Nanobody substitutions against a Sphingomonas PEP-CTERM protein

The starting design was a 115-residue nanobody directed at a PEP-CTERM sorting domain-containing protein from Sphingomonas, of which the sequence may cover just one domain. Every structure and effect described here came from computer prediction, and none was measured.

Target: MWIAIMAWAGALAATPAAAADYLFEYGFNGVKIASGTITTDDTPIYPGSTNVINITGTRDGETISGFQDFFDVDQGDQQIYPGRPAAYVDDLGLTFQIGDYSYNITSPSANSGGGGNGFYTEYRYLTADPYGFQQSQFVSYFTLTSSPAAAVPEAPSWAMMLIGFGAIGFVARRRPVVRLGLVRCGNAEAGSSTDLKRMKIG

Starting nanobody: EVQLVESGGGLVQTGDSLRLSCAASGSIDGALILAWFRQAPGKQRELVARVTKRGGIKYADFAKVRFTISRDTAKQTVYLQMSSLRPEDTAVYYCAVRMGPNWYWGQGTQVTVSS

Modelled complex:
């Protein structure tokens, strides 16, 4: 009886609770370049990938100030591969902004077999001129660690789960900012989303 | 190492459609990005559309509704379908591909839209 309730409560908390968070760090020869939190919507755009919807953190002590999603990013595809033993990004890589610059961390295809940390490359370019100027820097490691589910459940949440009606309140609180394509937060399926998602190159 | 040749440009009237083609002389299977740019007289070259290796598409605002980028992998060819053309679309259109860190550019094809 209790086991069944806990199993349902656990499944509900795990399933509806969160976009997944990952702690990341990358650097060269043990010296950190960037670190922070990657947030995903758990959508497998490609086999083994999950779609990044936000990045927070710092690079060289400067705060990450911007992010463009999969549909808007100029260079990159905003995917991570948490289930790989190494090469947690692909050759298009993951891009974030600090001020006027975009930083694109990639894993060249030569990374694909080694089982350990491969070499990565970080490109820097002006966000306003993404196809003109690029600088690069070697990256010797990239770590990706699952973060626990967001918040510790509050007493009210636990009480509602135990009663069996808390799921309704919990669901109502989970207003997805990603559901609807606002200026940049993606687009809802409610009539305007069909044009932008589809791309068949490849 | 990769050579690109654009074709399909020409003189058309406002409201017409036109399909540009970009043929590659070598393999572009490893291309990270395939793109179309344009440059009008006296202006800077600007992105029209790009598609990434895994299918991510971005269009410039002026192109979002009226233009479509695509590729034919078997023919090593990139296309730009342009519809509802306007005089403001008059420019030299360039095909470009990114292979690794390098960009390769075609010589361009002229598109002229008259009223």

Numbering runs sequentially along each chain, without an antibody scheme. The nanobody sat mainly on target loops. In its CDR2, Arg54 formed salt bridges with target Asp77, Asp90 and Asp91, Lys53 paired with target Asp91, and Lys58 with target Asp74. Binder Leu32 and Thr52 rested against target Leu92. CDR3 Arg98 hydrogen-bonded to target Gln75, while binder Phe37 and Trp103 lay against target Tyr131. Each step was made on the best design so far, called the working design, and compared with it.

1. G56R in CDR2 with R98G in CDR3 greatly reduced predicted binding, and both were dropped. Binder Gly56 had only grazed target Phe70, while Arg98 had supplied a hydrogen bond to target Gln75 that a glycine, lacking a side chain, could not reproduce. The variant had no reliable pose, so crowding at 56 and the loss at 98 both remained possible causes.

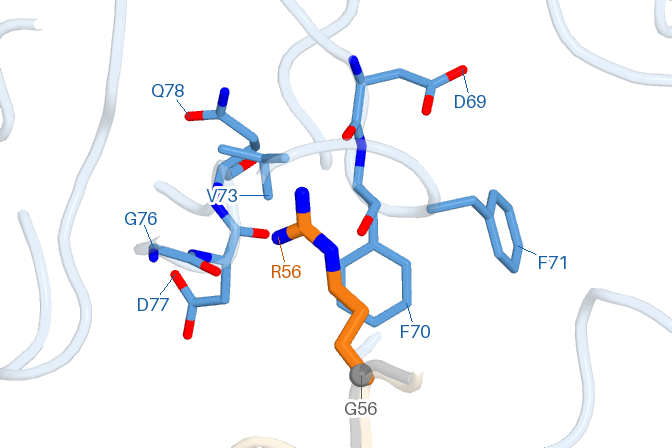
G56R overlaid on the earlier pose near target Phe70, Phe71 and Asp77, with the old side chain gray, the new one orange and target residues blue. Only one of the repeated predictions is pictured each time, with dashes for its possible hydrogen bonds; the text goes by what most predictions agree on, which may be fewer bonds.

2. V51W in CDR2 and P101W in CDR3 underperformed badly in silico. Binder Val51 had made no consistent target contact, and Pro101 had just brushed target Tyr123. No dependable pose emerged, and those sparse contacts did not explain the loss, though two large indoles may have been hard to accommodate.

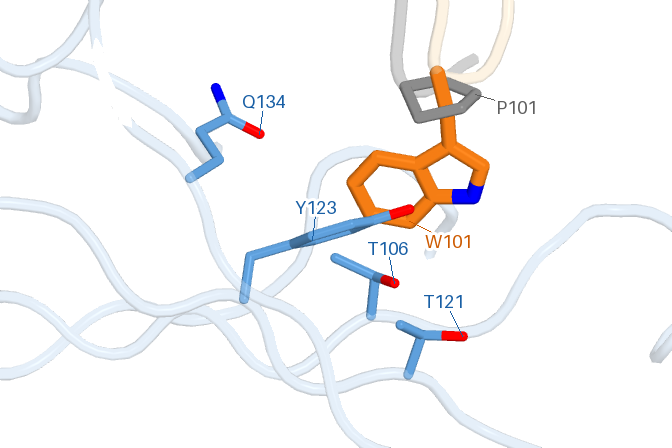
P101W superimposed on the earlier pose, near target Tyr123 and Gln134.

3. R54Y and G56D, both in CDR2, greatly improved predicted binding and became part of the working design. The pose shifted, and binder position 54 gave up its three salt bridges. Tyr54 still lay against target Tyr46 and Leu92, added packing with Asn111 and Ser112, and hydrogen-bonded to Asp91 and the Ser112 backbone. Binder Asp56 packed against target Tyr46 and Phe70 and hydrogen-bonded to Tyr46. A ring with a polar tip plausibly suited this partly aromatic, partly polar patch, although the gain belonged to the pair.

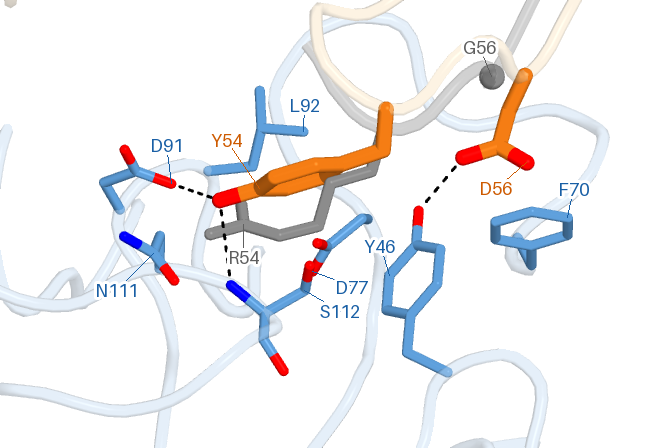
R54Y and G56D among target Tyr46, Phe70, Asp91, Leu92 and Ser112.

4. With L32Y in CDR1 and K53W in CDR2, predicted binding fell sharply. Both original residues had met target Asp91, Leu32 by packing and Lys53 through a salt bridge. The variant could not be placed with confidence, but exchanging a complementary charge for bulk beside an aspartate was a plausible cause.

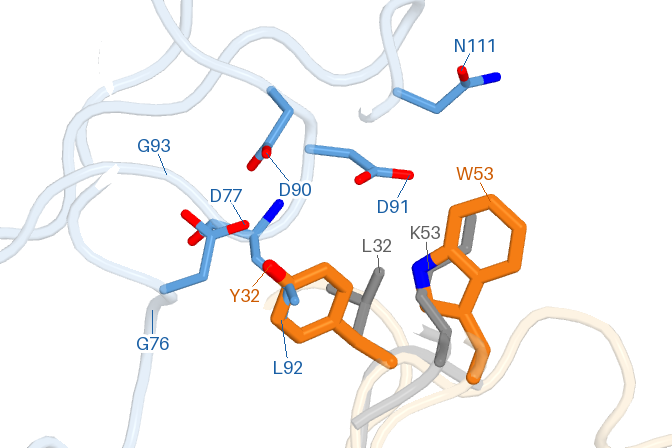
L32Y and K53W laid onto the earlier pose beside target Asp90, Asp91 and Leu92.

5. R50G in CDR2 plus R98M in CDR3 underperformed the working design by a wide margin in silico. Binder Arg50 had hydrogen-bonded to the backbone of target Val73, and Arg98 to target Gln75 and Asn104. In the different pose that resulted, Gly50 had no stable contact and Met98 merely leaned on Gln75. Losing hydrogen-bond donors at two sites probably weakened the anchoring.

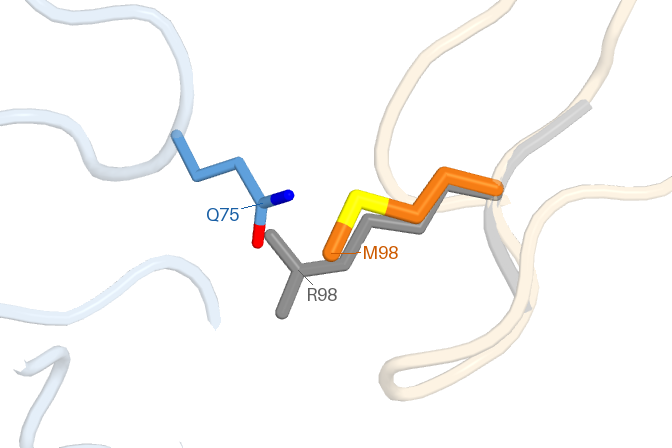
R98M beside target Gln75, with the old binder laid onto the new pose.

6. R50K and D56N, both in CDR2, left predicted binding essentially unchanged and were not kept. Binder Lys50 preserved the bond to the target Val73 backbone, and Asn56 reproduced the aspartate's contacts with target Tyr46 and Phe70. As the pose shifted, binder Lys58 moved its salt bridge from target Asp74 to Asp72 and its backbone bond from Asp72 to Phe71. Both conservative replacements seemed able to do the original jobs.

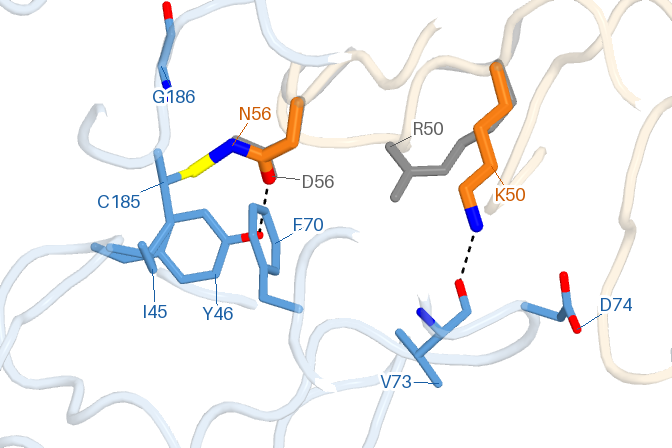
D56N and R50K near target Tyr46, Phe70 and Val73, with the old binder superimposed on the new pose.

7. T52N in CDR2 and G100L in CDR3 caused a large drop in predicted binding. Binder Asn52 touched target Leu92 as threonine had, and Leu100 reached target Pro108 and Tyr123, where glycine had made no lasting contact. The pose shifted, with binder Arg98 gaining a bond to target Gln134 and Pro101 leaving target Tyr123. The contacts gave no clear explanation, though CDR3 may have needed glycine's flexibility.

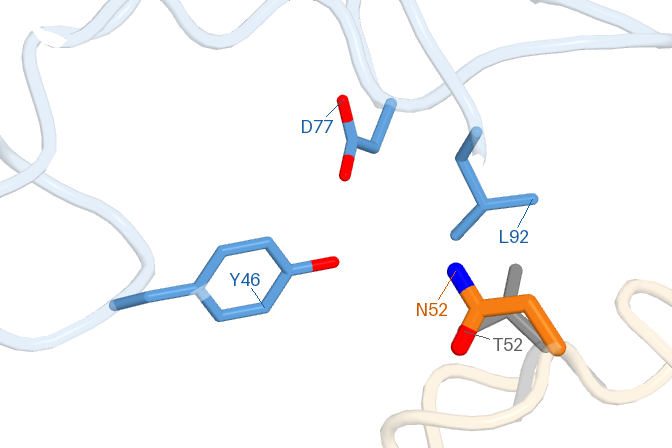
T52N near target Tyr46, Asp77 and Leu92.

8. Y54F with D56W in CDR2 heavily underperformed in silico and yielded no trustworthy pose. Phenylalanine lacked the hydroxyl available to binder Tyr54 for hydrogen bonding near target Asp91 and Ser112. Tryptophan put a bulky ring where Asp56 had bonded to target Tyr46. Either change could have unsettled the loop.

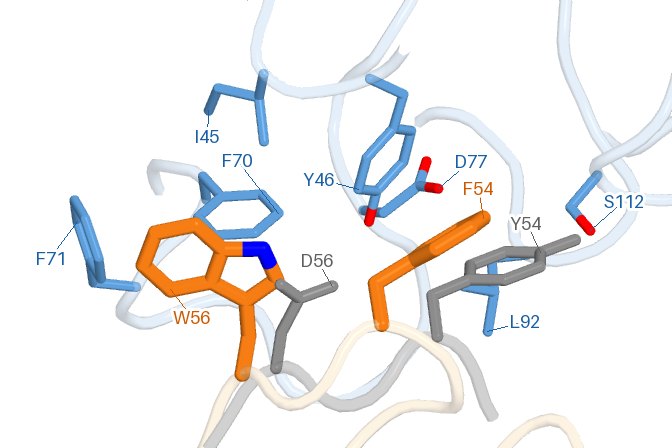
Y54F and D56W with target Tyr46, Phe70, Leu92 and Ser112.

9. D56N in CDR2 and P101G in CDR3 improved predicted binding, and both entered the working design. In a shifted pose, binder Asn56 left target Tyr46, stayed against Phe70 and hydrogen-bonded to its backbone. Binder position 101 traded proline's packing on target Tyr123 and Phe133 for a bond from its own backbone to target Gln134. Glycine has a backbone NH and a freedom of movement that proline lacks, which may have helped. D56N had also appeared in the neutral step 6, hinting at a role for Gly101 without isolating it.

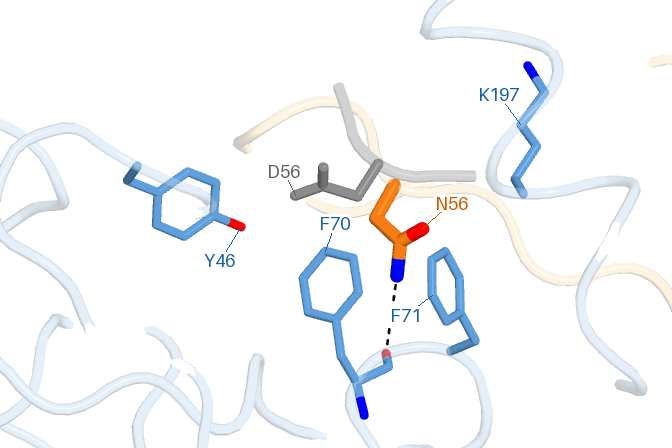
D56N near target Tyr46, Phe70 and Phe71.

10. Predicted binding was reduced by Y54R and N56L in CDR2, so the working design stood. Binder Arg54 recovered the salt bridges to target Asp77, Asp90 and Asp91 but lacked tyrosine's contacts with Leu92, Asn111 and Ser112. Binder Leu56 packed against target Phe70 and Phe71 without the backbone bond, and the link from Gly101 to target Gln134 disappeared. Charge pairing apparently did not make up for these losses.

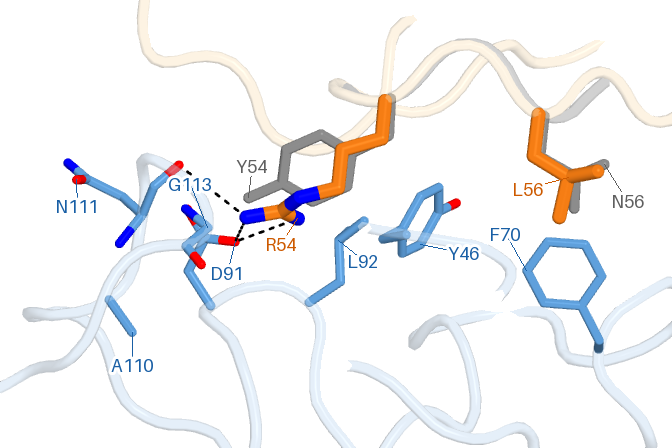
Y54R and N56L near target Tyr46, Phe70, Asp91 and Leu92.

11. R50G in CDR2 and G100K in CDR3 fell far short of the working design in silico, with no convincing pose. As in step 5, the side chain that bonded to the target Val73 backbone was gone. Lysine also added length and charge where binder Gly100 had only skimmed target Tyr123, so the cause could not be assigned.

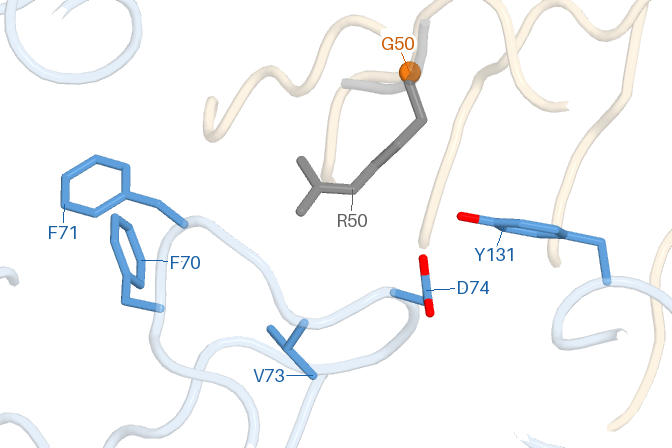
R50G overlaid on the earlier pose near target Val73, Asp74 and Tyr131.

12. T52N in CDR2 together with R98Y in CDR3 reduced predicted binding. Locally little changed: binder Asn52 still met target Leu92, and Tyr98 kept both the packing and the hydrogen bond with target Gln75. However, the pose shifted and binder Ile33 moved from target Gln75 to Leu92. The bonds from binder Asn56 to the target Phe70 backbone and from Gly101 to target Gln134 were lost, so the cost may have arisen away from the substituted sites.

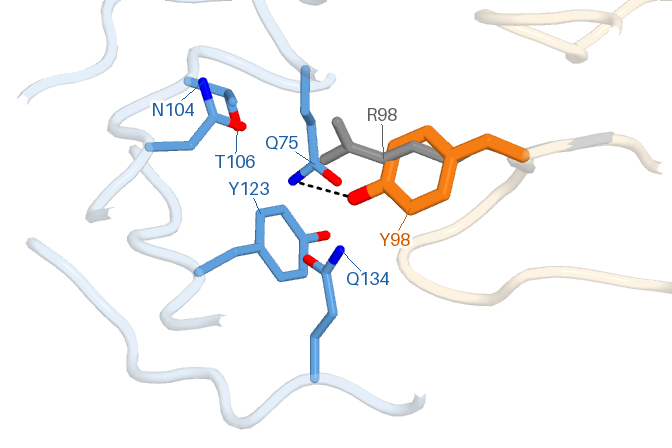
R98Y among target Gln75, Asn104, Tyr123 and Gln134.

13. I33Q in CDR1 and Y54H in CDR2 strongly underperformed in silico. Binder Gln33 stayed against target Gln75 and added a bond to the Asp74 backbone. His54 kept tyrosine's packing partners and hydrogen-bonded to target Asp91 and Ser112. Binder Gly101 again lost target Gln134, but the contacts otherwise did little to explain so large a fall.

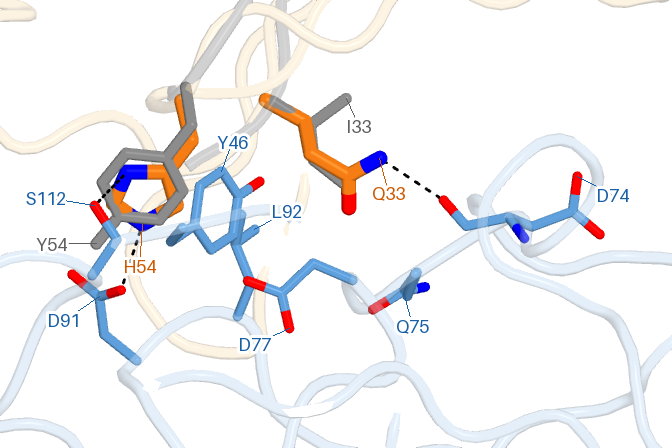
Y54H and I33Q with target Tyr46, Asp74, Gln75, Asp91 and Ser112.

14. T52S and Y54R in CDR2 cut predicted binding severely, leaving no reliable pose. Serine removed a methyl group from the binder residue lying against target Leu92, while arginine replaced a ring that had touched the same leucine. Weakening both contacts at once may explain why this fared worse than step 10.

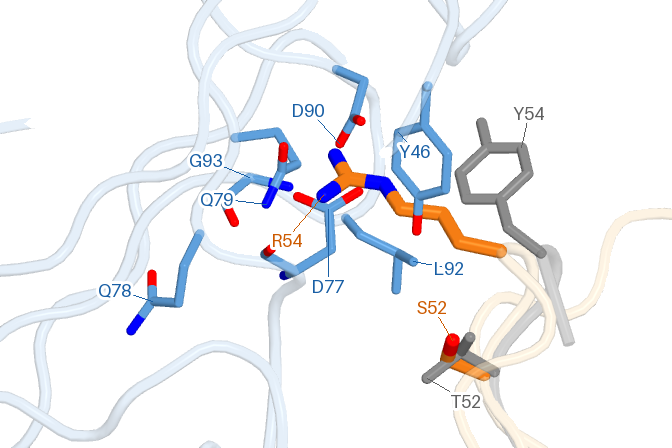
Y54R and T52S superimposed on the earlier pose near target Tyr46, Asp77, Asp90 and Leu92.

15. For K53Y in CDR2 with G100L in CDR3, predicted binding was much reduced and the pose was uncertain. Tyrosine could not replace the salt bridge from binder Lys53 to target Asp91, and leucine added bulk beside target Tyr123. Both positions had featured in earlier large losses, so either could have been responsible.

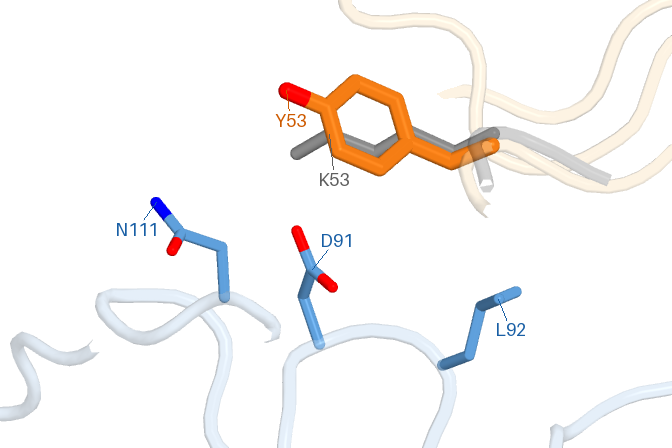
K53Y laid onto the earlier pose beside target Asp91, Leu92 and Asn111.

16. I57W in CDR2 and W103V in CDR3 underperformed markedly in silico. Neither residue at binder position 57 held a target contact. Binder Val103 still touched target Tyr131, but offered much less surface than tryptophan. The pose shifted: binder Ile33 gained target Leu92 and Tyr131, framework Leu47 lost Tyr131, and Gly101 lost target Gln134. A poorer fit around Tyr131 was one plausible cause.

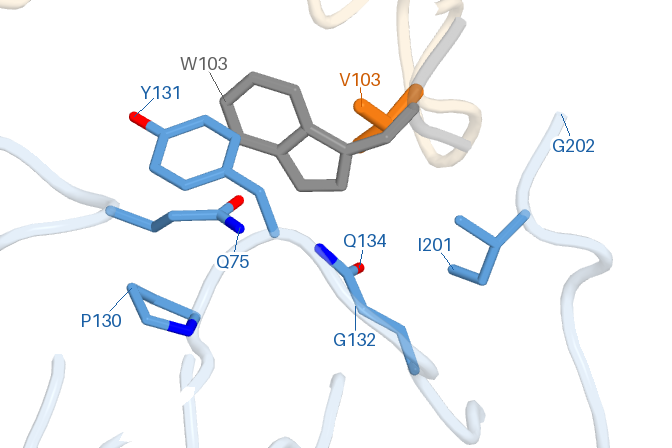
W103V near target Pro130, Tyr131 and Gln134.

17. N56L in CDR2 and G101E in CDR3 lowered predicted binding substantially. Binder Leu56 packed against target Ile45, Phe70 and Asp77, while Glu101 met target Tyr123 and hydrogen-bonded to Ser136. These new contacts apparently could not replace the bonds to the target's Phe70 backbone and Gln134.

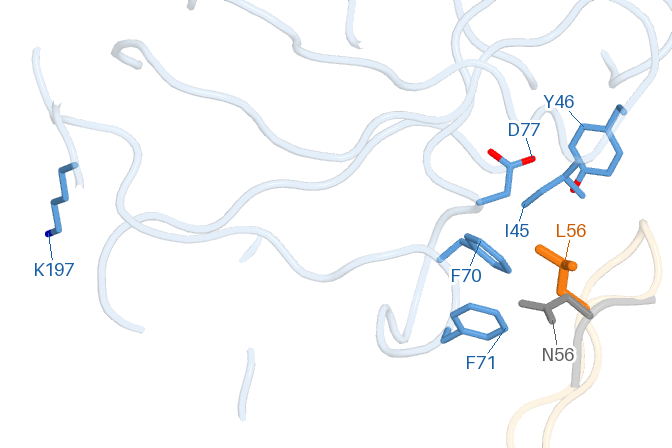
N56L among target Ile45, Tyr46, Phe70 and Asp77.

The best design overall was the one from step 9, carrying R54Y, G56N and P101G relative to the start. It far outperformed the starting nanobody in silico, and its interface was predicted with confidence.

Final nanobody: EVQLVESGGGLVQTGDSLRLSCAASGSIDGALILAWFRQAPGKQRELVARVTKYGNIKYADFAKVRFTISRDTAKQTVYLQMSSLRPEDTAVYYCAVRMGGNWYWGQGTQVTVSS

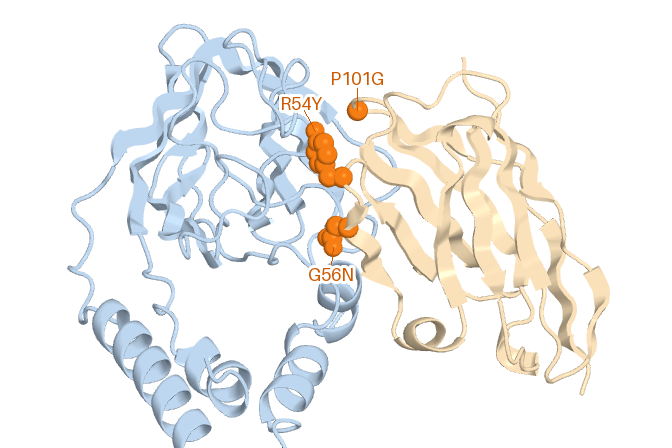
The final complex, with the target pale blue, the binder pale orange and the side chains that differ from the start shown as orange spheres.

Because substitutions came in pairs, the preferences at single positions remained inferences. The predictions favored an interface centered on CDR2, with tyrosine at binder position 54 packing against target Tyr46, Leu92, Asn111 and Ser112 and hydrogen-bonding to Asp91 and the Ser112 backbone. They favored a small polar residue, asparagine or aspartate, at 56 beside target Phe70, and threonine at 52 against target Leu92. Long basic side chains suited the polar, acidic loops: binder Arg50 or Lys50 at the target Val73 backbone, Lys53 at target Asp91, Lys58 near target Asp72 and Asp74, and Arg98 at target Gln75. In CDR3, the preferred design had glycines at 100 and 101, the latter bonding to target Gln134, while binder Trp103 joined framework Phe37 and Leu47 around target Tyr131.

The predictions disfavored pairs that stripped those basic side chains, put large or hydrophobic residues at 56, enlarged either CDR3 glycine or shrank Trp103. They also disfavored every pair that replaced Tyr54, even when arginine restored salt bridges to the target's aspartates.